# Mutations in a minibinder designed against *Bacteroides* serine O-acetyltransferase

Target (serine O-acetyltransferase, possibly a single domain): MCSYRGGGVNIHHGWGTIVLAERIGENFSVYQNVTVGYGKDGKPSIGNHVSIYSGAVVFGGITIGDHVRIAANTVVRTDIPPHSLVYGNPAVIVH

Starting binder (63 residues): SPNYPQDLTITVDGKTRHDRARTVLAAAAIAKRLARLKQQGKIKSLKFEMRDKEGNVLRIELQ

The predicted pose of the binder on its target:
């Protein structure tokens, strides 16, 4: 599955969520049908207070900053700065 | 013409097949469905790899 350090992990996993992350910060929330997986450059590193909504796909050796929200069915393959909302296809980063 | 740019390499119980998907979301849906079969005990192992046209790779491995 994954290795993480921190407290307050809120896993709202329903059916089909897979989280393979390098690290996961505090207060991580993840919903159903989410995929967090490997890329060529490693696994995602997930900061503090991150929420990943249903059906989103996050992959690669990327960094997800603190206080990021990734909307449902969004594909993320790049670093996301802290305090961002990410949505759409193609993904739009609102910082 | 029907272009399925996501290249998939899927190994289930040691047997590898190749497939394609239209989008990353479709590729991930295939991976999640196979992961469900693994959870249900219907397959014993899963290696899933998606490669897109930009060279990005998504990998899921469950054993």
């Amino acid at each position: 599955m994954c290795s993480y350090r921190g407290g307050g992990v809120n896993i709202h996993h329903g059916w089909g969520t897979i989280v393979l992350a390098e690290r996961i910060g505090e207060n991580f929330s993840v919903y159903q049908n989410v995929t967090v997986g490997y890329g060529k450059d490693g696994k995602p590193s997930i900061g503090n207070h991150v929420s990943i909504y249903s059906g989103a796909v996050v992959f690669g050796g990327i960094t997800i900053g603190d206080h990021v929200r990734i909307a449902a069915n969004t594909v993320v393959r790049t670093d996301i700065p802290p305090h961002s909302l990410v949505y759409g296809n193609p993904a739009v980063i609102v910082h | 013409s029907p272009n399925y740019p996501q290249d998939l390499t899927i190994t289930v119980d040691g047997k590898t097949r190749h497939d394609r998907a239209r989008t990353v979301l479709a590729a991930a849906a295939i991976a999640k469905r196979l992961a469900r079969l693994k959870q249900q005990g219907k397959i014993k192992s899963l290696k899933f790899e998606m490669r897109d046209k930009e060279g990005n790779v998504l990998r899921i491995e469950l054993q």

The site comprised target strands and their adjoining loops. Helix 1 of the starting binder laid V24, L25, A28 and K32 across target V75, N73, V57, T35, N33 and I18. Binder strands 3 and 4 covered target I18, L20 and F59, and binder R59 formed a backbone hydrogen bond with target Y38. All structures and outcomes described here were computed, and none was measured experimentally.

## 1. R36E

Predicted binding worsened with R36E. Binder R36, in helix 1, had made no steady target contact, yet with glutamate the complex could not be modelled reliably. The charge reversal may have been unfavourable, but no lost contact accounted for the result. The starting design remained the running best.

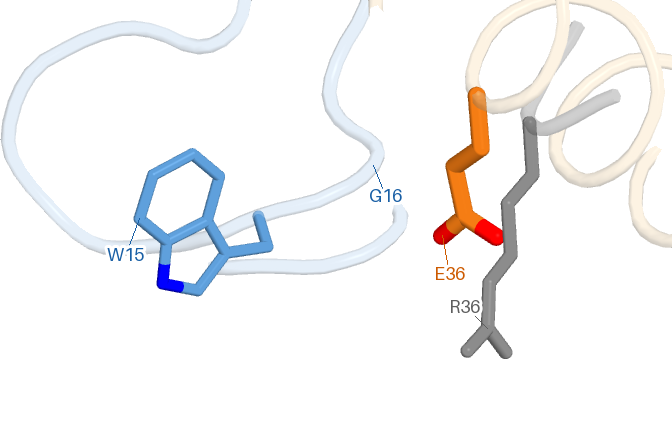
R36E near target W15 and G16, with the old side chain in gray, the new one in orange and target residues in blue. Each close-up shows one of several predicted models, with close polar atoms joined by dashes; the description keeps to bonds found in a majority of the models.

## 2. R36M and E54R

In the R36M/E54R variant, predicted recognition of the target was far poorer than in the running best, and the binder's placement became uncertain. Binder E54, in a loop, had grazed target R77, so arginine there might have introduced repulsion. Its effect could not be separated from that of R36M, and both were discarded.

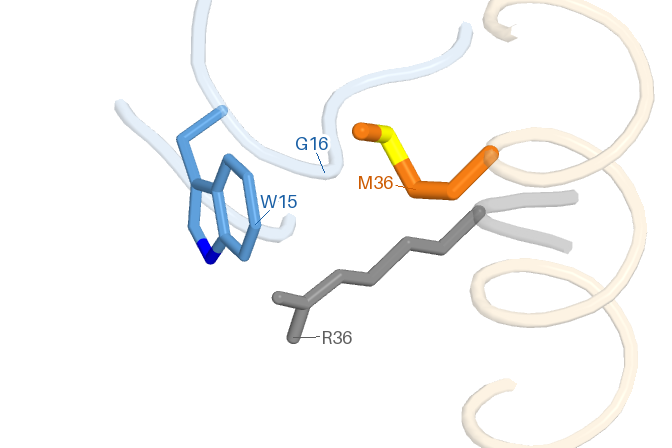
R36M beside target W15 and G16.

## 3. N56D

Making N56D left predicted binding about where it was. This strand 4 residue exchanged packing on target F59 for a salt bridge with target R77. Binder P2 gained contact with target N89, while binder K32 lost its hydrogen bond to target T35. Gains and losses may have cancelled, and N56 was retained.

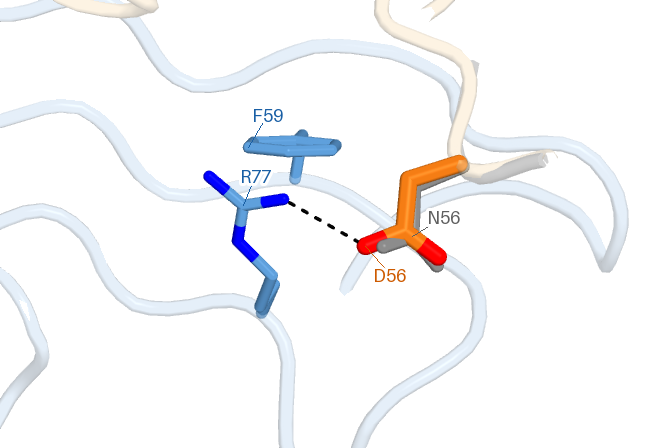
N56D with target F59 and R77.

## 4. R36E and L58V

The binder with R36E and L58V was a far weaker predicted hit than the running best and had no dependable binding mode. Binder L58, in strand 4, had rested against target G37 and F59. The decline exceeded that with R36E alone, suggesting that the shorter, β-branched valine filled this space poorly. Neither mutation was kept.

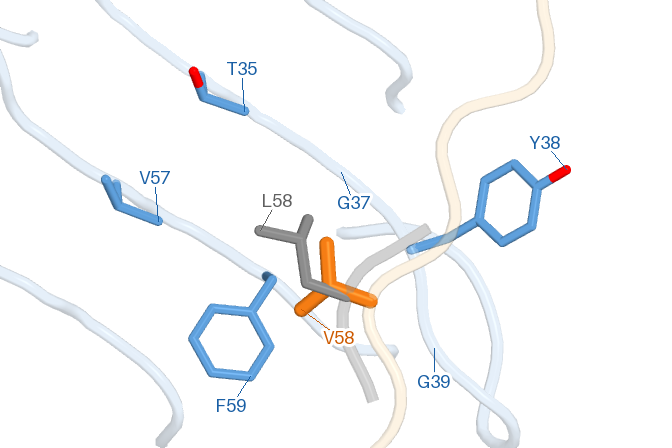
L58V among target T35, G37, Y38 and F59.

## 5. L58M

The sequence containing L58M was predicted to bind about as tightly as the running best. Methionine preserved the contact with target F59 but not that with G37. A hydrophobic side chain long enough to reach the aromatic ring appeared sufficient, and leucine stayed in place.

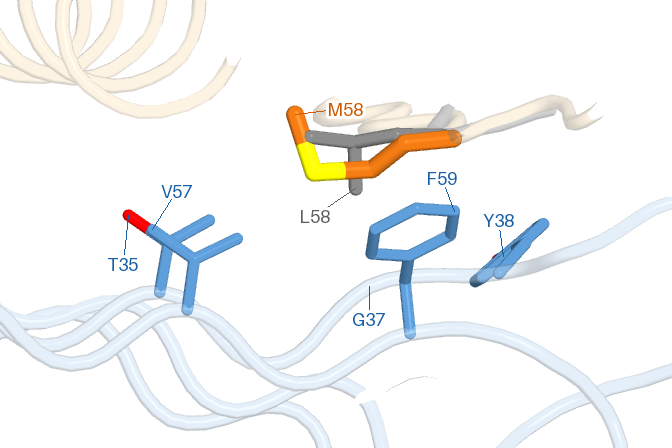
L58M with target G37, V57 and F59.

## 6. R51Y

Modelled binding worsened with R51Y. Binder R51, in strand 3, had lain close to the like-charged target K40, and tyrosine would be expected to relieve that repulsion. Instead, no convincing complex was obtained. The contacts did not explain the decline, and R51 was retained.

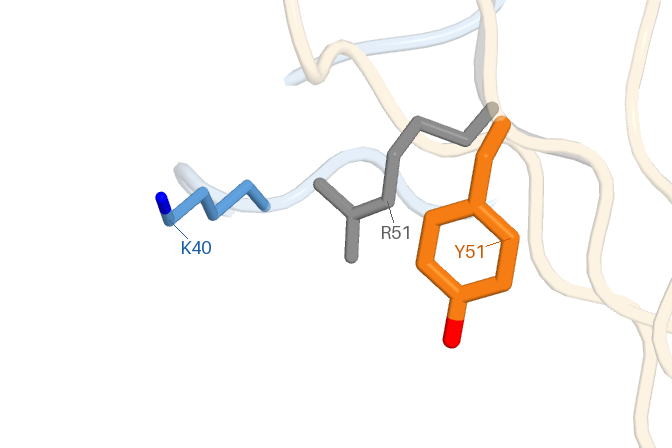
R51Y next to target K40.

## 7. A28Y and E54D

In the A28Y/E54D variant, computed recognition was far poorer than in the running best, with no well-defined pose. Binder A28, in helix 1, had fitted against target T35 and V57, where an aromatic ring might lack room. E54D also shortened the loop residue near target R77, so neither mutation could be blamed alone. The pair was rejected.

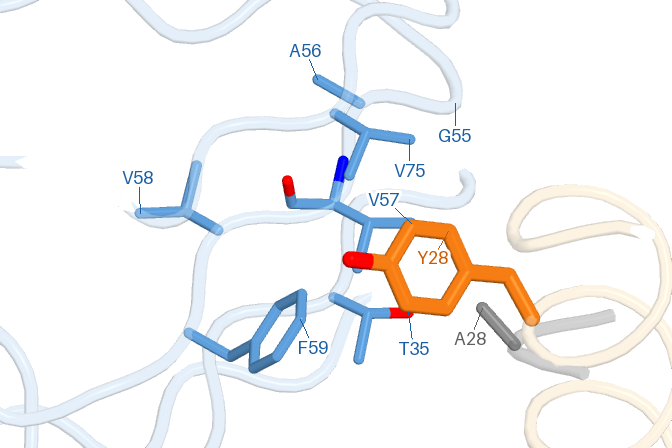
A28Y near target T35, V57 and F59, with the variant laid onto the earlier design's pose.

## 8. K32R

Introducing K32R raised predicted binding greatly. Like lysine, arginine at this helix 1 position packed against target I18 and N33 and hydrogen-bonded to T35 and the N33 backbone. The contacts therefore did not explain the gain, although the broad guanidinium group may have made the same bonds with better geometry. This candidate became the running best.

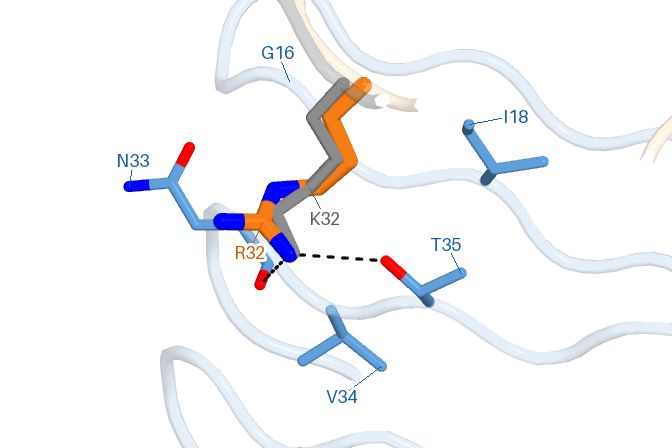
K32R with target I18, N33 and T35.

## 9. A35I

The binder with A35I was a far weaker predicted hit than the running best. Both alanine and isoleucine at this helix 1 position touched target I18, and binder L62 gained contact with it. However, binder R32 lost I18, and binder A28 lost target T35 and V57. The added bulk probably levered the helix off the surface, and A35 was retained.

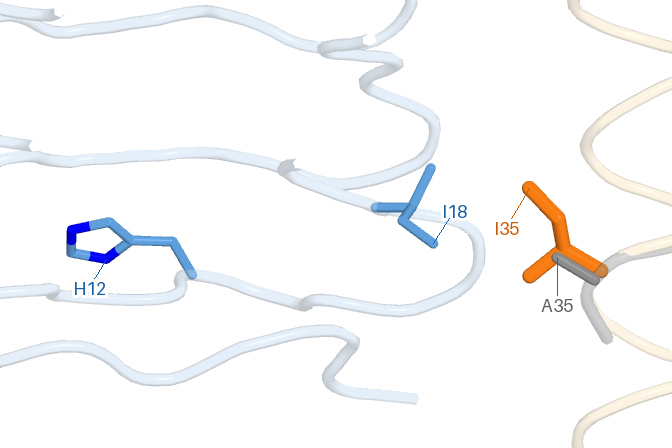
A35I beside target H12 and I18.

## 10. R32N and E54D

The sequence containing R32N and E54D was predicted to bind more tightly than the running best. Binder N32 kept the packing on target N33 and the hydrogen bond to T35, gave up I18, and bonded to the backbone of G16 in place of N33. Binder residue 54 made no steady contact in either form.

Elsewhere, binder P2 reached target V75, binder N3 hydrogen-bonded to target N89, and binder A35 met target G16. Packing of binder A28 and I60 on target T35, and of binder N56 on target F59, was lost. The shorter residue at 32 may have let the helix reseat, although the mutations were not tested separately. Both were carried forward in the new running best.

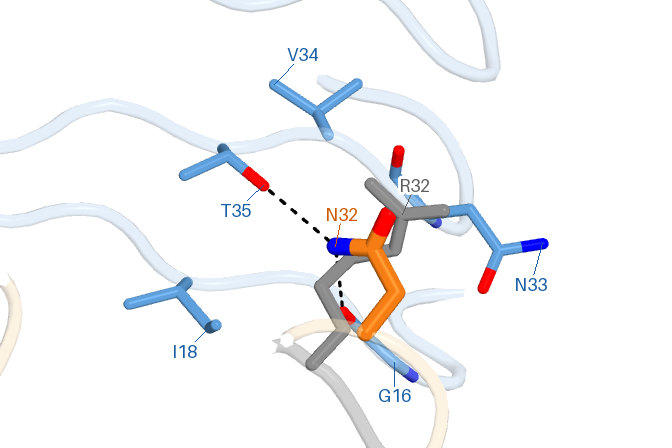
R32N with target G16, I18, N33 and T35.

## 11. A28I

Predicted binding worsened sharply with A28I. Binder A28 now only brushed target T35 and V57, but isoleucine left the binder without a credible placement. As with the earlier tyrosine variant, this suggested that the gap beneath the helix was too narrow for a large side chain. A28 was kept.

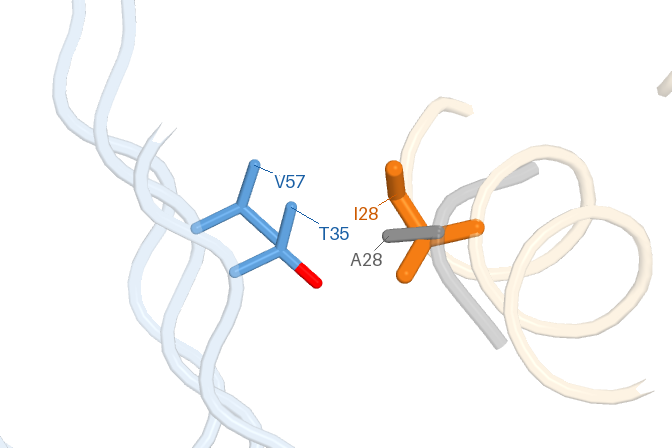
A28I facing target T35 and V57.

## 12. N32D

In the N32D variant, predicted recognition was poorer than in the running best. The binder adopted a different pose, in which D32 left target G16, N33 and T35, packed on target Y4 and G6, and hydrogen-bonded to the backbone of target G8 and V9. Aspartate resembles asparagine in shape but is charged and lacks a side-chain donor, which may have made the original site unsuitable. N32 was retained.

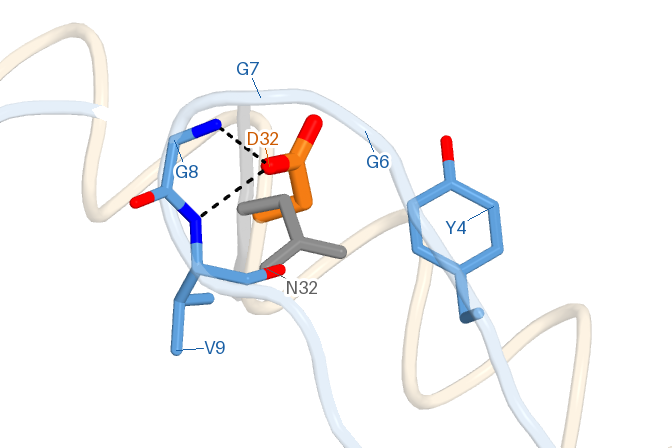
N32D near target Y4, G6, G8 and V9, with the old binder laid onto the new pose.

## 13. N32L

Making N32L lowered predicted binding greatly. Leucine packed against target G16, I18 and N33 but could not reproduce the hydrogen bonds to G16 and T35. Further along the helix, binder A35 and Q39 lost target G16, and binder R36 lost target W15, although binder I60 regained target T35. Polar bonding at 32 thus appeared to anchor this part of the helix, and the mutation was dropped.

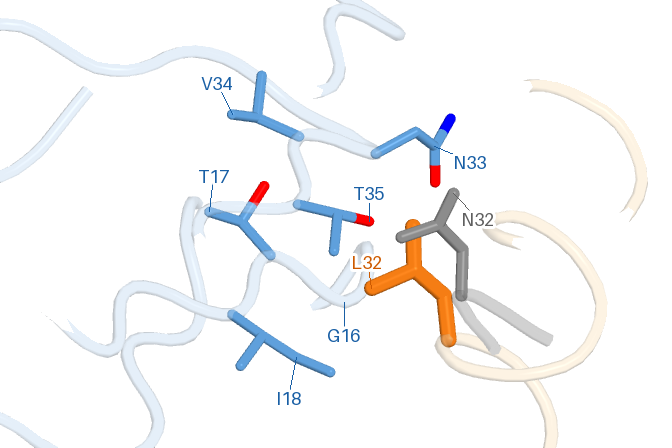
N32L among target G16, I18, N33 and T35.

## 14. E61R

The binder with E61R was a weaker predicted hit than the running best. Binder E61, in strand 4, had only skimmed target L20, and arginine added merely a marginal contact with target Y38. These contacts offered no clear explanation, though the charge reversal may have contributed. The mutation was not adopted.

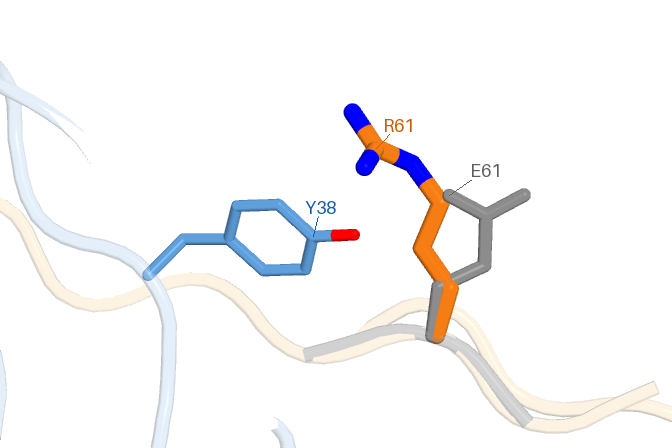
E61R near target Y38.

## 15. E61D

The sequence containing E61D bound with essentially unchanged predicted tightness. Aspartate kept the glancing contact with target L20, and binder I60 gained packing on target T35. Together with E61R, this suggested that charge mattered more here than length. The running best was unchanged.

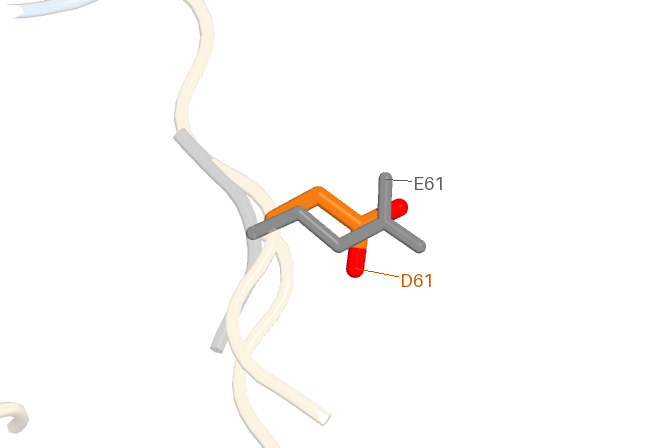
E61D, with no target residue close enough to be drawn.

## 16. R36V

Predicted binding held with R36V. In the running best, binder R36 lay against target W15 and G16. Valine kept only W15, while binder N32 gained packing on G16. A positive charge therefore seemed dispensable in this background, and the earlier R36E result may have reflected the added negative charge. R36 was retained.

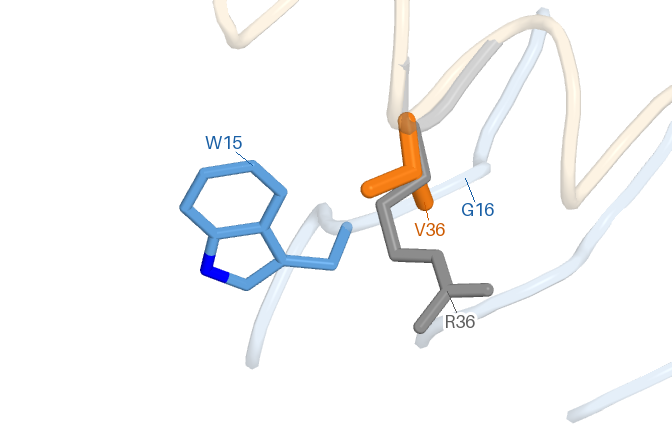
R36V with target W15 and G16.

## 17. L25Y and V57E

In the L25Y/V57E variant, modelled recognition was far poorer than in the running best. Binder Y25, in helix 1, kept leucine's packing on target N73 and V75 and added hydrogen bonds to target N89 and the N73 backbone. Binder residue 57, in strand 4, remained in faint contact with target Y38, G39, K40 and F59.

Although binder N32 gained packing on target G16, binder V24 lost target V57 and V75, and binder N3 lost its bond to target N89. The tyrosine may have displaced its neighbours, but a contribution from V57E could not be excluded. Neither mutation was kept.

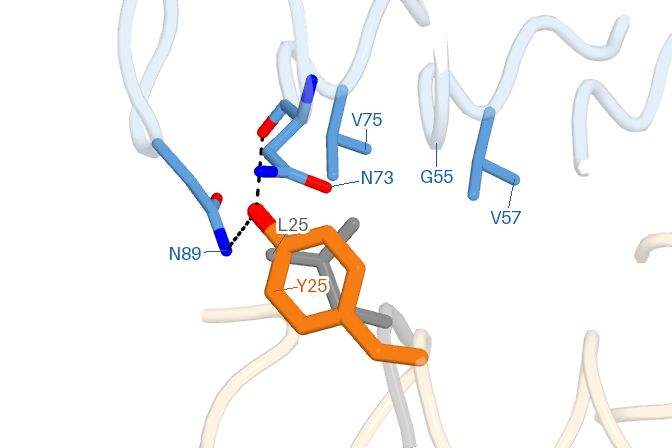
L25Y with target V57, N73, V75 and N89.

## 18. N3V

Introducing N3V left predicted binding about the same. This loop residue lost its hydrogen bond to target N89, and binder P2 lost contact with target V75. These N-terminal contacts apparently contributed little, and the running best stood.

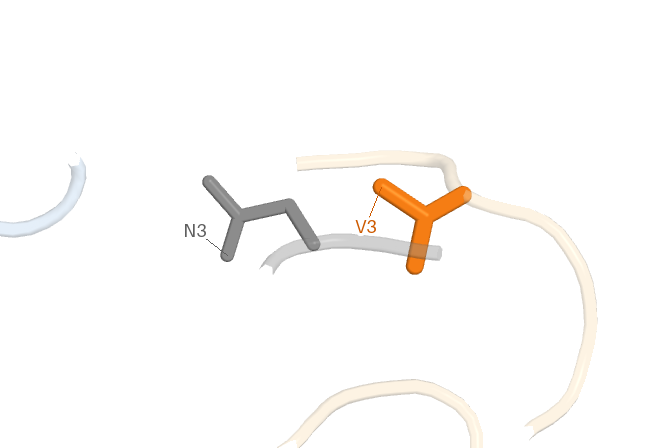
N3V, with the old binder laid onto the new pose and no target residue close enough to be drawn.

## Final design and features favoured by the predictions

The best design overall was candidate 10, which differed from the start by K32N (reached through K32R) and E54D. It was predicted to bind far better than the starting binder, and its interface was modelled with confidence.

Final binder: SPNYPQDLTITVDGKTRHDRARTVLAAAAIANRLARLKQQGKIKSLKFEMRDKDGNVLRIELQ

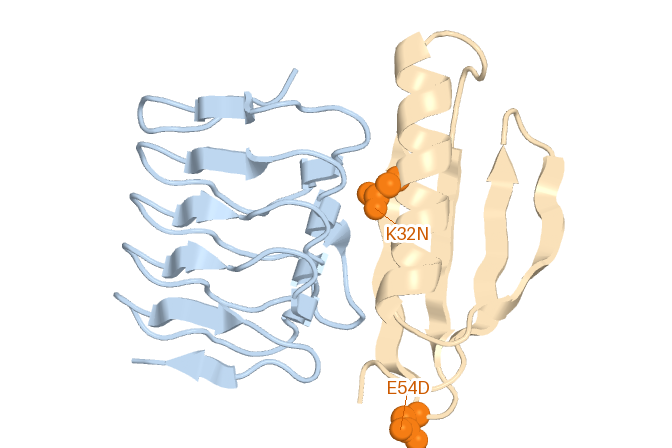
The final complex, with the target in pale blue, the binder in pale orange and side chains differing from the start as orange spheres.

The predictions favoured a closely seated helix 1 with a hydrogen-bond donor at binder position 32. Asparagine there engaged target G16, N33 and T35, and arginine outperformed lysine. Alanine suited binder positions 28 and 35. At the ends of this surface, binder V24 and L25 covered target V57, N73 and V75, while binder R36, Q39 and Q40 met the target G14–G16 loop.

On the strands, binder M50 and L58 covered target F59, with leucine or methionine acceptable at 58. Binder I60 and L62 packed on target I18, and binder R59 paired with the backbone of target Y38, although these residues were not varied. Binder positions 3, 36, 56 and 61 each tolerated a substitution without benefit.

The predictions argued against bulk at binder positions 28 and 35, aspartate or leucine at 32, glutamate at 36, tyrosine at 51, arginine at 61 and probably valine at 58. New salt bridges or hydrogen bonds brought no predicted gain in candidates 3 and 17, where the helix lost existing contacts.